A nanobody against a Bacillota phosphoglycerate mutase

The site on this phosphoglycerate mutase mixes an exposed strand and hydrophobic helix residues with polar, partly acidic loops. A binder has to cover the greasy parts while satisfying the polar groups it takes away from water.

Target: MKKRAYIVRHGQTKFNVEKRCQGWKDSPLTQKGRQQAWQVHEYFSERGIRFDHAYSSDLQRAIDTMLIIVQGENVPCFTTPGLREMSFGKYDGWKHHDIPDVDRNTFFKSVGGETAEEAIVRAYRTIVQIMNRQGNDQVLFVSHGIPVSGLFYSLARKEGIEEVHDFRNGCILVYEVDGYDMELIDFIQTEREEFLL

Starting nanobody: EVQLVESGGGQVETGGSLRLSCQASGSTKRITNMAWFRQRPGKEREFVATIAWAGDIITYGSSVKGRFTISRDNAKSTVYLQMNSLKPEDTAVYYCYAHPGYPTSWGQGTQVTVSS

Folding the sequences together gives this model.
């Protein structure tokens, strides 16, 4: 029986606007970020997509995004550290321009953070574990930039889905899940490019 | 840094009521939201309720809507959870959460046990 995971990158935050590394340090959703989450809600509502359960990372920006997406629905909501962004260690909250010229996929482990691979694998394992529970046929997940982009590049994609280089706030990955196999069947950008300005 | 201390947990019979409190201290001026979550053994933390610092935006989890009421007292930097019509499935550790939190957003939790 094929199951579907809907994976959403949280809405825009203050740190996104300020161009800051946003790992385990948190900042509030902007008004635009709340609008992005509402656009995701409308996308699902218009298509009659309902969720058995909703999970977000335990970071407030993801929680707030999830609660807007499921507003008005009878959906139990949960948080898990398994869906967190990559930790940037001591550089959490720093402006991107102030970070040394380093391999950002691997460096942050040396300063109390994670590698990109660790964050992506952690998110994959969390999603697979949750999706394999009974009663989890249609599940919402709200996560972050590194996990979202990492899953897109690391997992199988249905033919016809083009490579994407920009994983905007509020983007949606749709995976069919069967045991440990996840195949991307759709990718939705709910925000037009001008919202990013 | 924000510190959160939950209180008011305990044992109560099905159909009973409890009121939880969470007092925030430290750098509380930046708090924009406070919330309650709960965790049953072996389960992920479940969203229960949230309240904005302005007090005008309140959201409840589907499993507690109509039975629980979140409120706040800004002068005391305290948020409350009034729990009515309690059921055995409400048995959990209840955690207070404050946004934004640095480096932690969570209190230590308070146990609520609802006996049949």
């Amino acid at each position: 029986m094929k199951k579907r995971a809907y994976i959403v990158r949280h809405g825009q935050t203050k740190f996104n606007v300020e161009k800051r590394c946003q790992g385990w340090k948190d900042s509030p959703l902007t008004q635009k970020g709340r609008q992005q989450a509402w656009q995701v809600h409308e996308y699902f509502s218009e298509r009659g997509i309902r969720f058995d359960h909703a999970y977000s990372s335990d970071l407030q920006r993801a929680i707030d995004t999830m609660l807007i997406i499921v507003q008005g629905e009878n959906v139990p909501c949960f948080t898990t550290p398994g869906l967190r962004e990559m930790s940037f260690g001591k550089y959490d909250g720093w402006k991107h321009h102030d970070i040394p010229d380093v391999d950002r996929n691997t460096f942050f482990k040396s300063v109390g953070g994670e590698t990109a691979e660790e964050a992506i694998v952690r998110a994959y394992r969390t999603i697979v574990q949750i999706m394999n529970r009974q009663g989890n046929d249609q599940v919402l997940f709200v996560s972050h930039g590194i996990p979202v982009s990492g899953l897109f590049y690391s997992l199988a994609r249905k033919e016809g889905i083009e490579e994407v280089h920009d994983f905007r706030n509020g983007c949606i990955l749709v995976y069919e899940v069967d045991g440990y196999d996840m195949e991307l069947i759709d990718f939705i950008q709910t925000e037009r490019e001008e919202f990013l300005l | 840094e924000v510190q959160l201390v939950e209180s008011g947990g305990g044992q109560v019979e099905t159909g009973g009521s409890l009121r939880l409190s969470c007092q925030a201290s430290g750098s509380t001026k930046r708090i924009t939201n406070m919330a309650w979550f709960r965790q049953r053994p072996g389960k992920e933390r479940e969203f229960v309720a949230t309240i904005a610092w302005a007090g005008d935006i309140i959201t409840y989890g589907s499993s507690v809507k109509g039975r629980f009421t979140i409120s706040r007292d800004n002068a005391k930097s305290t948020v409350y959870l009034q729990m009515n019509s309690l059921k055995p499935e409400d048995t959990a550790v209840y955690y207070c959460y404050a946004h934004p939190g640095y480096p932690t957003s969570w209190g230590q939790g308070t146990q609520v046990t609802v006996s049949s």

Numbering runs sequentially along each chain, without an antibody scheme. Every structure and outcome here is computed, with predicted interfaces compared and nothing measured. Each mutant is built on the best design so far, called the parent.

At the start, the nanobody's framework residues Arg45 and Phe47 form backbone hydrogen bonds with target Thr79 and Cys77. In CDR3, Tyr97 hydrogen-bonds to target Gln60, His99 lies against target Asp26 and Gln60, and Tyr102 rests on target Lys25.

The Tyr102Gly mutant shows essentially unchanged predicted binding. The CDR3 tyrosine rests on target Lys25, whereas glycine keeps no lasting contact, so that packing seems to contribute little. The parent stays.

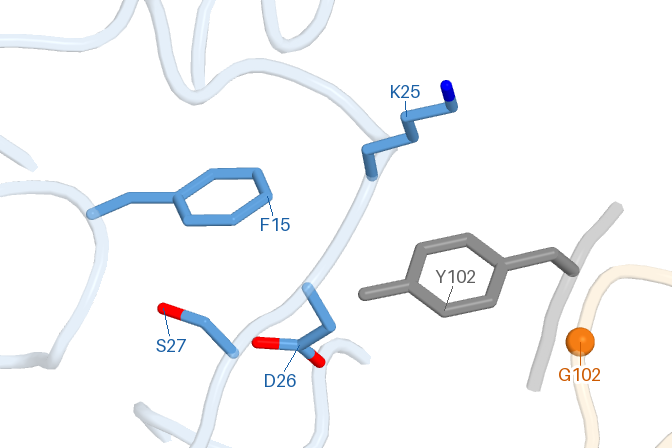
Tyr102Gly near target Lys25 and Asp26, with the old side chain gray, the new one orange and target residues blue. Here and below, any dashes link polar atoms that lie close in one sampled model; the text goes by what most predictions agree on, which may be fewer bonds.

With Tyr97Trp/Tyr102Phe, predicted binding is compromised. The parent's Tyr97 hydrogen-bonds to target Gln60, including its backbone, and Tyr102 meets Lys25, but the mutant cannot be placed reliably. Both hydroxyls are gone and position 97 is bulkier. Since the side chain at 102 looks dispensable, tryptophan is the likelier cause, though it is not tested alone.

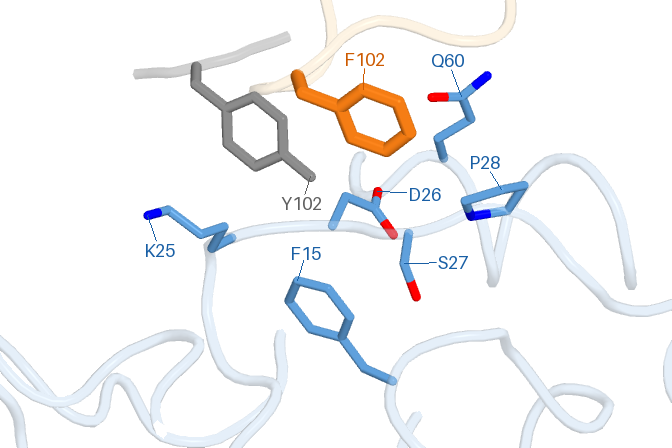
Tyr102Phe near target Lys25, Asp26 and Ser27.

The predicted effect of Thr50Glu/Tyr97Glu is a large reduction in binding, with no dependable pose. In the parent, Thr50 in CDR2 grazes target Leu67 and Tyr97 engages Gln60. Carboxylates are costly to strip of water and may suit neither the leucine nor the acidic loop at target Asp58, but their effects cannot be separated.

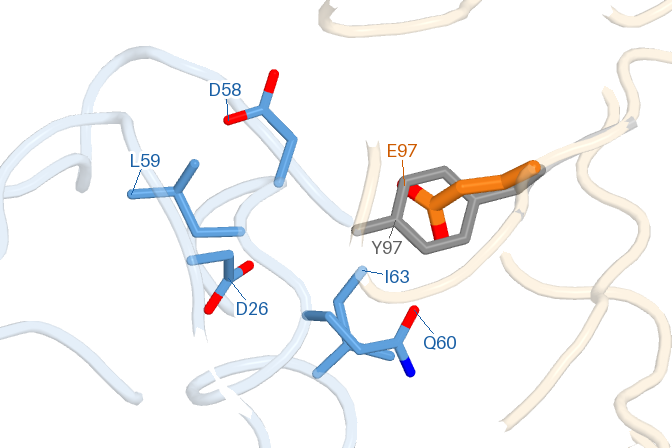
Tyr97Glu, laid onto the parent's pose, near target Asp58, Gln60 and Ile63.

Gly101Arg, modelled against the target, gives a loss in affinity. This CDR3 glycine has no steady contact, yet the arginine mutant finds no convincing pose. Glycine allows backbone angles that other residues resist, so the cause may lie in the shape of the loop.

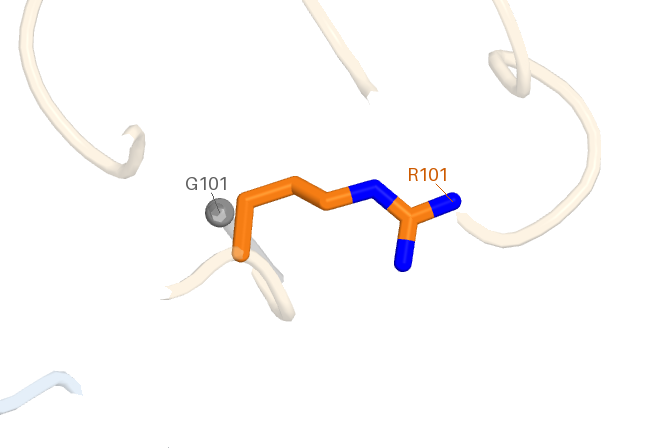
Gly101Arg, with no target residue close enough to be drawn.

In predicted binding, Ile57Asp is improved, and it becomes the parent. Neither residue at this CDR2 position holds a contact with the target, so the contacts do not explain the gain. In the new parent's model, Tyr97 only brushes target Asp58, Gln60 and Ile63.

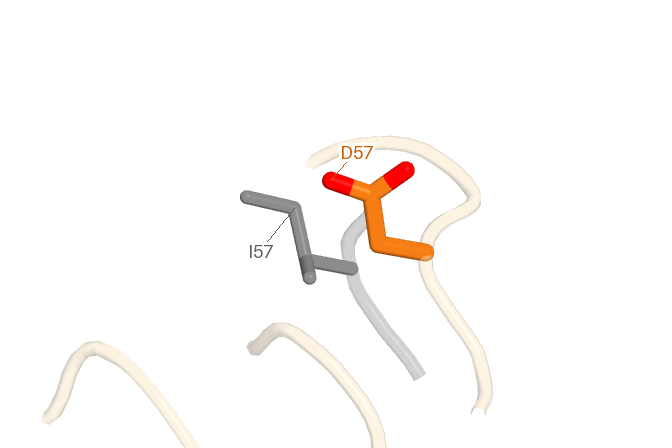
Ile57Asp, with no target residue close enough to be drawn.

If Tyr97Lys/His99Tyr is introduced, the target is expected to find the nanobody a far looser partner. The parent has Tyr97's light contacts and His99 packed against target Gln60, while the mutant has no trustworthy placement. A lysine charge near target Ile63 could be unfavorable despite the neighboring Asp58, although the new tyrosine may share responsibility.

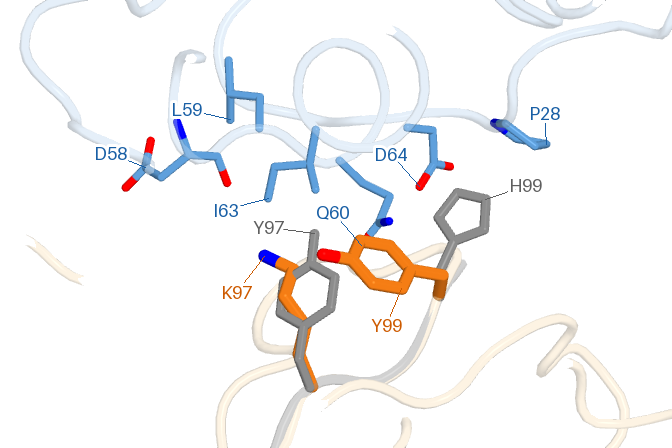
Tyr97Lys/His99Tyr, laid onto the parent's pose, near target Asp58, Gln60 and Ile63.

The Ala98Glu/Gly101Tyr mutant shows reduced predicted binding. Neither original CDR3 residue has a steady contact, whereas Glu98 skims target Gln60 and Tyr101 packs against Pro28. A ring on proline is usually a comfortable pairing, so the cost may come from the added charge or from replacing the glycine.

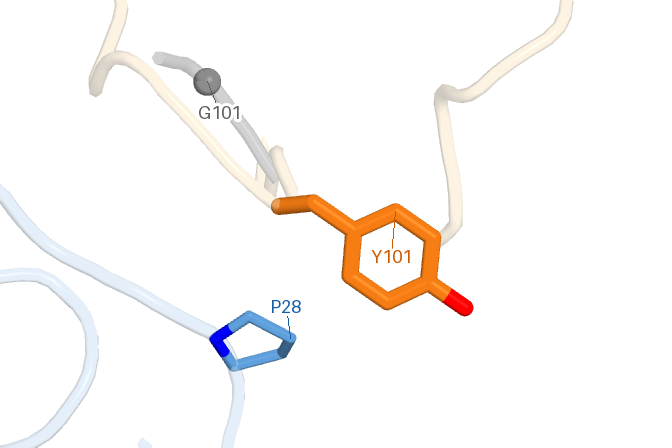
Gly101Tyr beside target Pro28, with the parent laid onto the mutant's pose.

With Tyr97Leu/Pro100Ala, binding would probably be improved, and this mutant becomes the parent. Leu97 keeps only a light touch on target Ile63, giving up the tyrosine's approach to Asp58 and Gln60. Position 100 has no stable contact before or after. A smaller nonpolar side chain may fit better beside Ile63, or removing proline may relax CDR3, and neither mutation can take the credit alone.

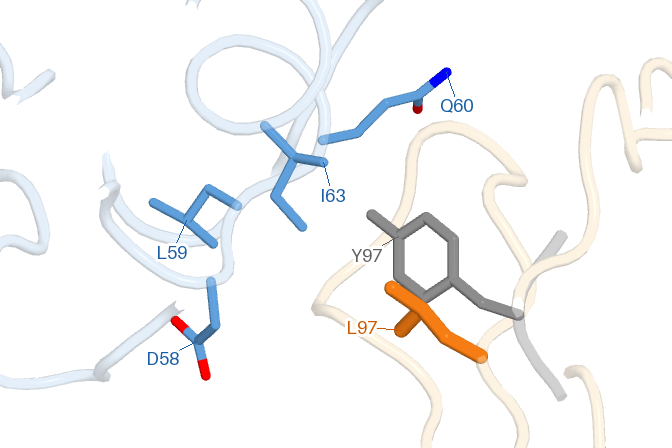
Tyr97Leu near target Asp58, Leu59, Gln60 and Ile63.

The predicted effect of Tyr102Trp is neutral. In this parent Tyr102 just reaches target Trp24 and Asp26, while the larger indole packs against Trp24 and Lys25. As with glycine earlier, the amount of contact here seems to matter little, and the parent stays.

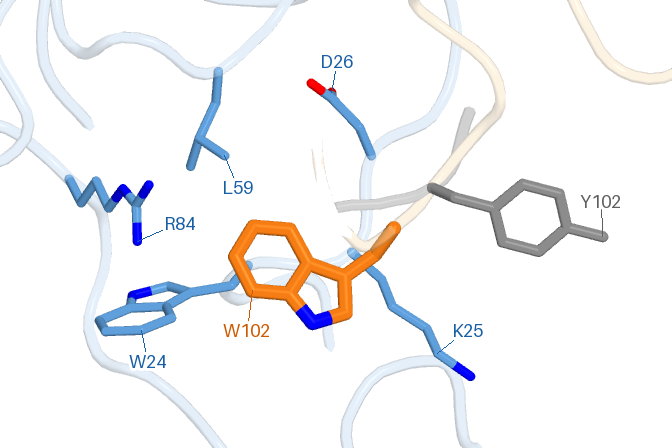
Tyr102Trp near target Trp24, Lys25 and Asp26.

Gly101Leu/Thr104Asp gives a large loss in computed affinity, and its pose is uncertain. In the parent, Gly101 lies at the edge of target Asp26, and Thr104 in CDR3 hydrogen-bonds to the backbone of Asp58. Aspartate would bring a negative charge toward that acidic residue, while leucine removes the glycine's freedom. Either could be responsible.

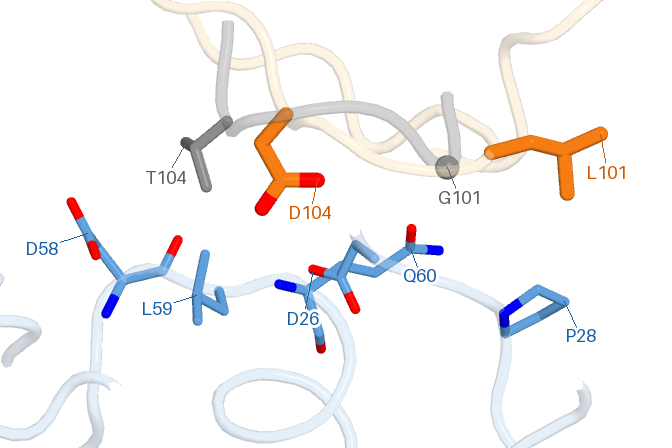
Gly101Leu/Thr104Asp, laid onto the parent's pose, near target Asp26, Asp58 and Gln60.

As for predicted binding, Thr104Tyr is impaired. Tyrosine retains a hydrogen bond to the backbone of target Asp58, adds one to the backbone of Leu59, and packs against Leu59 and Gln60. Elsewhere, however, framework Ser62 loses its hydrogen bond to target Asn74. The larger residue may shift the whole nanobody, so that a local gain is paid for across the interface.

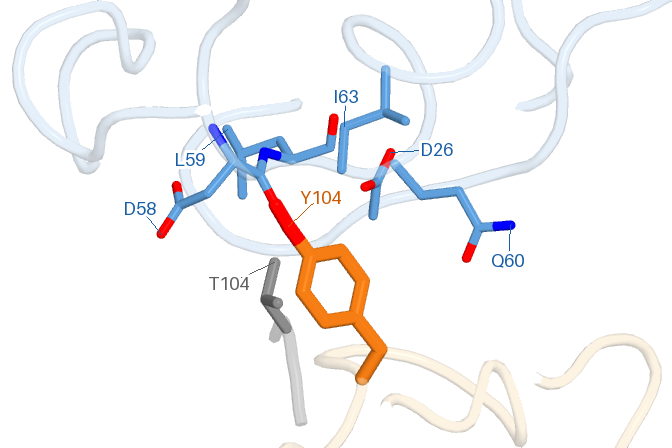
Thr104Tyr near target Asp58, Leu59 and Gln60.

With Thr50Val/Gly101Pro, the target is predicted to find the nanobody a much looser partner. Position 50 still grazes target Leu67 and position 101 still grazes Asp26, so the contacts offer no explanation. Proline's restricted backbone is a plausible cause, though the loss of the threonine hydroxyl may also count.

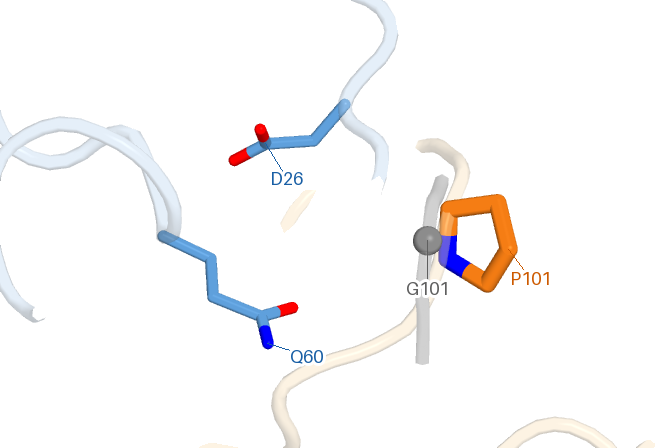
Gly101Pro near target Asp26 and Gln60.

The Thr50His/Gly101Ser mutant shows weaker modelled binding. His50 loses the threonine's slight contact with target Leu67, while Ser101 brushes Ser27 as well as Asp26. The hydrogen bond from the nanobody's Ser62 to target Asn74 disappears again. This suggests a disturbed fit, which either mutation could cause.

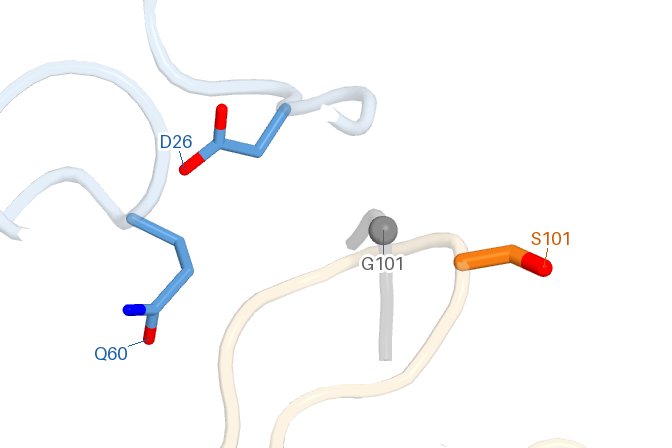
Gly101Ser near target Asp26 and Gln60.

With His99Trp/Pro103Gln, binding would probably be about the same. Trp99 keeps the histidine's packing on target Gln60 and extends over Asp26, Ser27 and Pro28, and the nanobody's Tyr102 now settles against Asp26 and Ser27. Gln103 loses the proline's faint contact with target Trp24. Either covering this loop is worth little or the mutations offset each other. The parent stays.

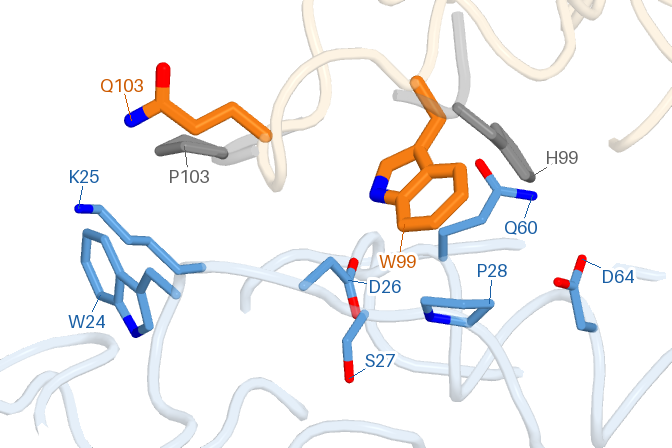
His99Trp/Pro103Gln near target Trp24, Asp26, Pro28 and Gln60.

The predicted effect of Gly101Tyr alone is a reduction in binding. The glycine's light contact with target Asp26 gives way to packing on Pro28, the same contact seen in the earlier double mutant. With no second mutation involved, the loss belongs to position 101 and supports the idea that the loop depends on glycine.

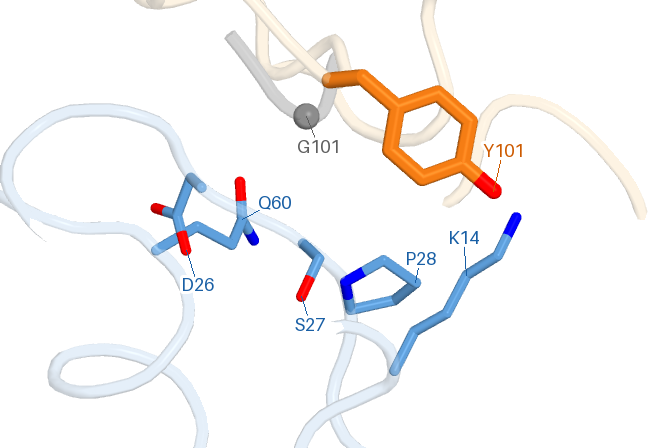
Gly101Tyr near target Asp26, Ser27 and Pro28.

Thr32Ile/Gly101Met brings a large loss in predicted affinity. In the parent, Thr32 in CDR1 skims target Gln60 and Gly101 skims Asp26, whereas the mutant has no reliable pose. The result fits the other replacements of Gly101, though putting a nonpolar residue beside the Gln60 amide may add to the cost.

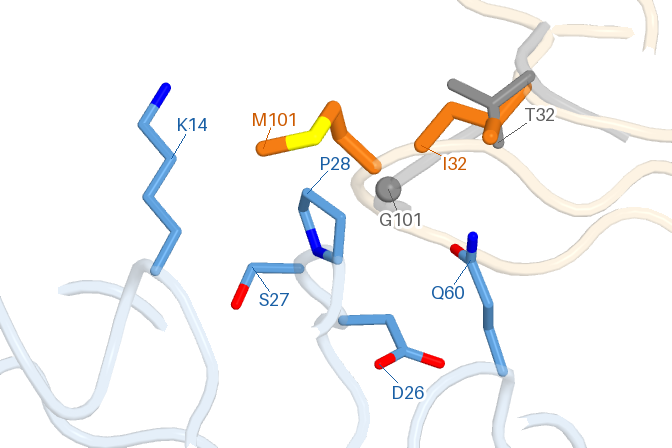
Thr32Ile/Gly101Met, laid onto the parent's pose, near target Asp26, Pro28 and Gln60.

The best design carries Ile57Asp/Tyr97Leu/Pro100Ala. Its predicted binding is far better than that of the starting nanobody, with moderate confidence in the modelled interface.

Final nanobody: EVQLVESGGGQVETGGSLRLSCQASGSTKRITNMAWFRQRPGKEREFVATIAWAGDDITYGSSVKGRFTISRDNAKSTVYLQMNSLKPEDTAVYYCLAHAGYPTSWGQGTQVTVSS

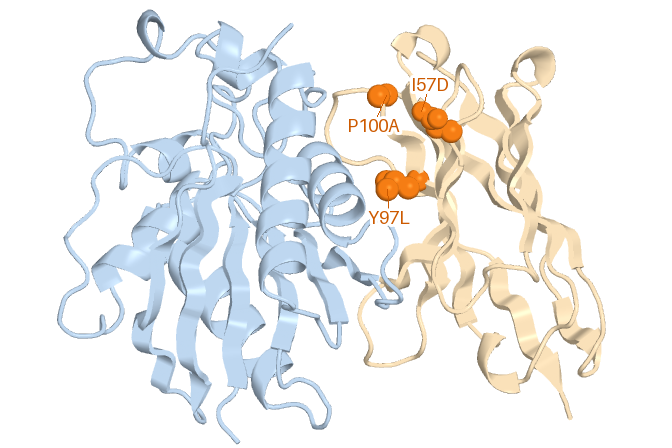
The final complex, with the target pale blue, the nanobody pale orange and the side chains that differ from the start as orange spheres.

In the predictions, this target is held largely by the nanobody's framework. Arg45 and Phe47 pair through their backbones with target Thr79 and Cys77. Aromatic side chains cover the hydrophobic patch, with Phe37 on target Ile63 and Thr79, and Phe47 on Leu67 and Cys77. Glu44 forms a salt bridge with target Arg133 and lies against Tyr55 and Phe78, Glu46 also meets Phe78, and Ser62 hydrogen-bonds to Asn74. None of these framework positions is mutated, so their importance is inferred from the structures.

In CDR3, the predictions favor glycine at 101, a small hydrogen-bonding threonine at 104 facing target Asp58, and a ring at 99 against Gln60. They also favor leucine at 97 together with alanine at 100, and aspartate at 57 in CDR2, although the contacts explain little of these gains. Position 102 tolerates both small and large residues.

The predictions argue against replacing Gly101 or putting tyrosine at 104. Charge or extra bulk at 97 and substitutions at Thr50 also look unfavorable, though these appear only in double mutants. Extra packing on the target loop from Trp24 to Pro28 brings no predicted gain in any mutant that makes it.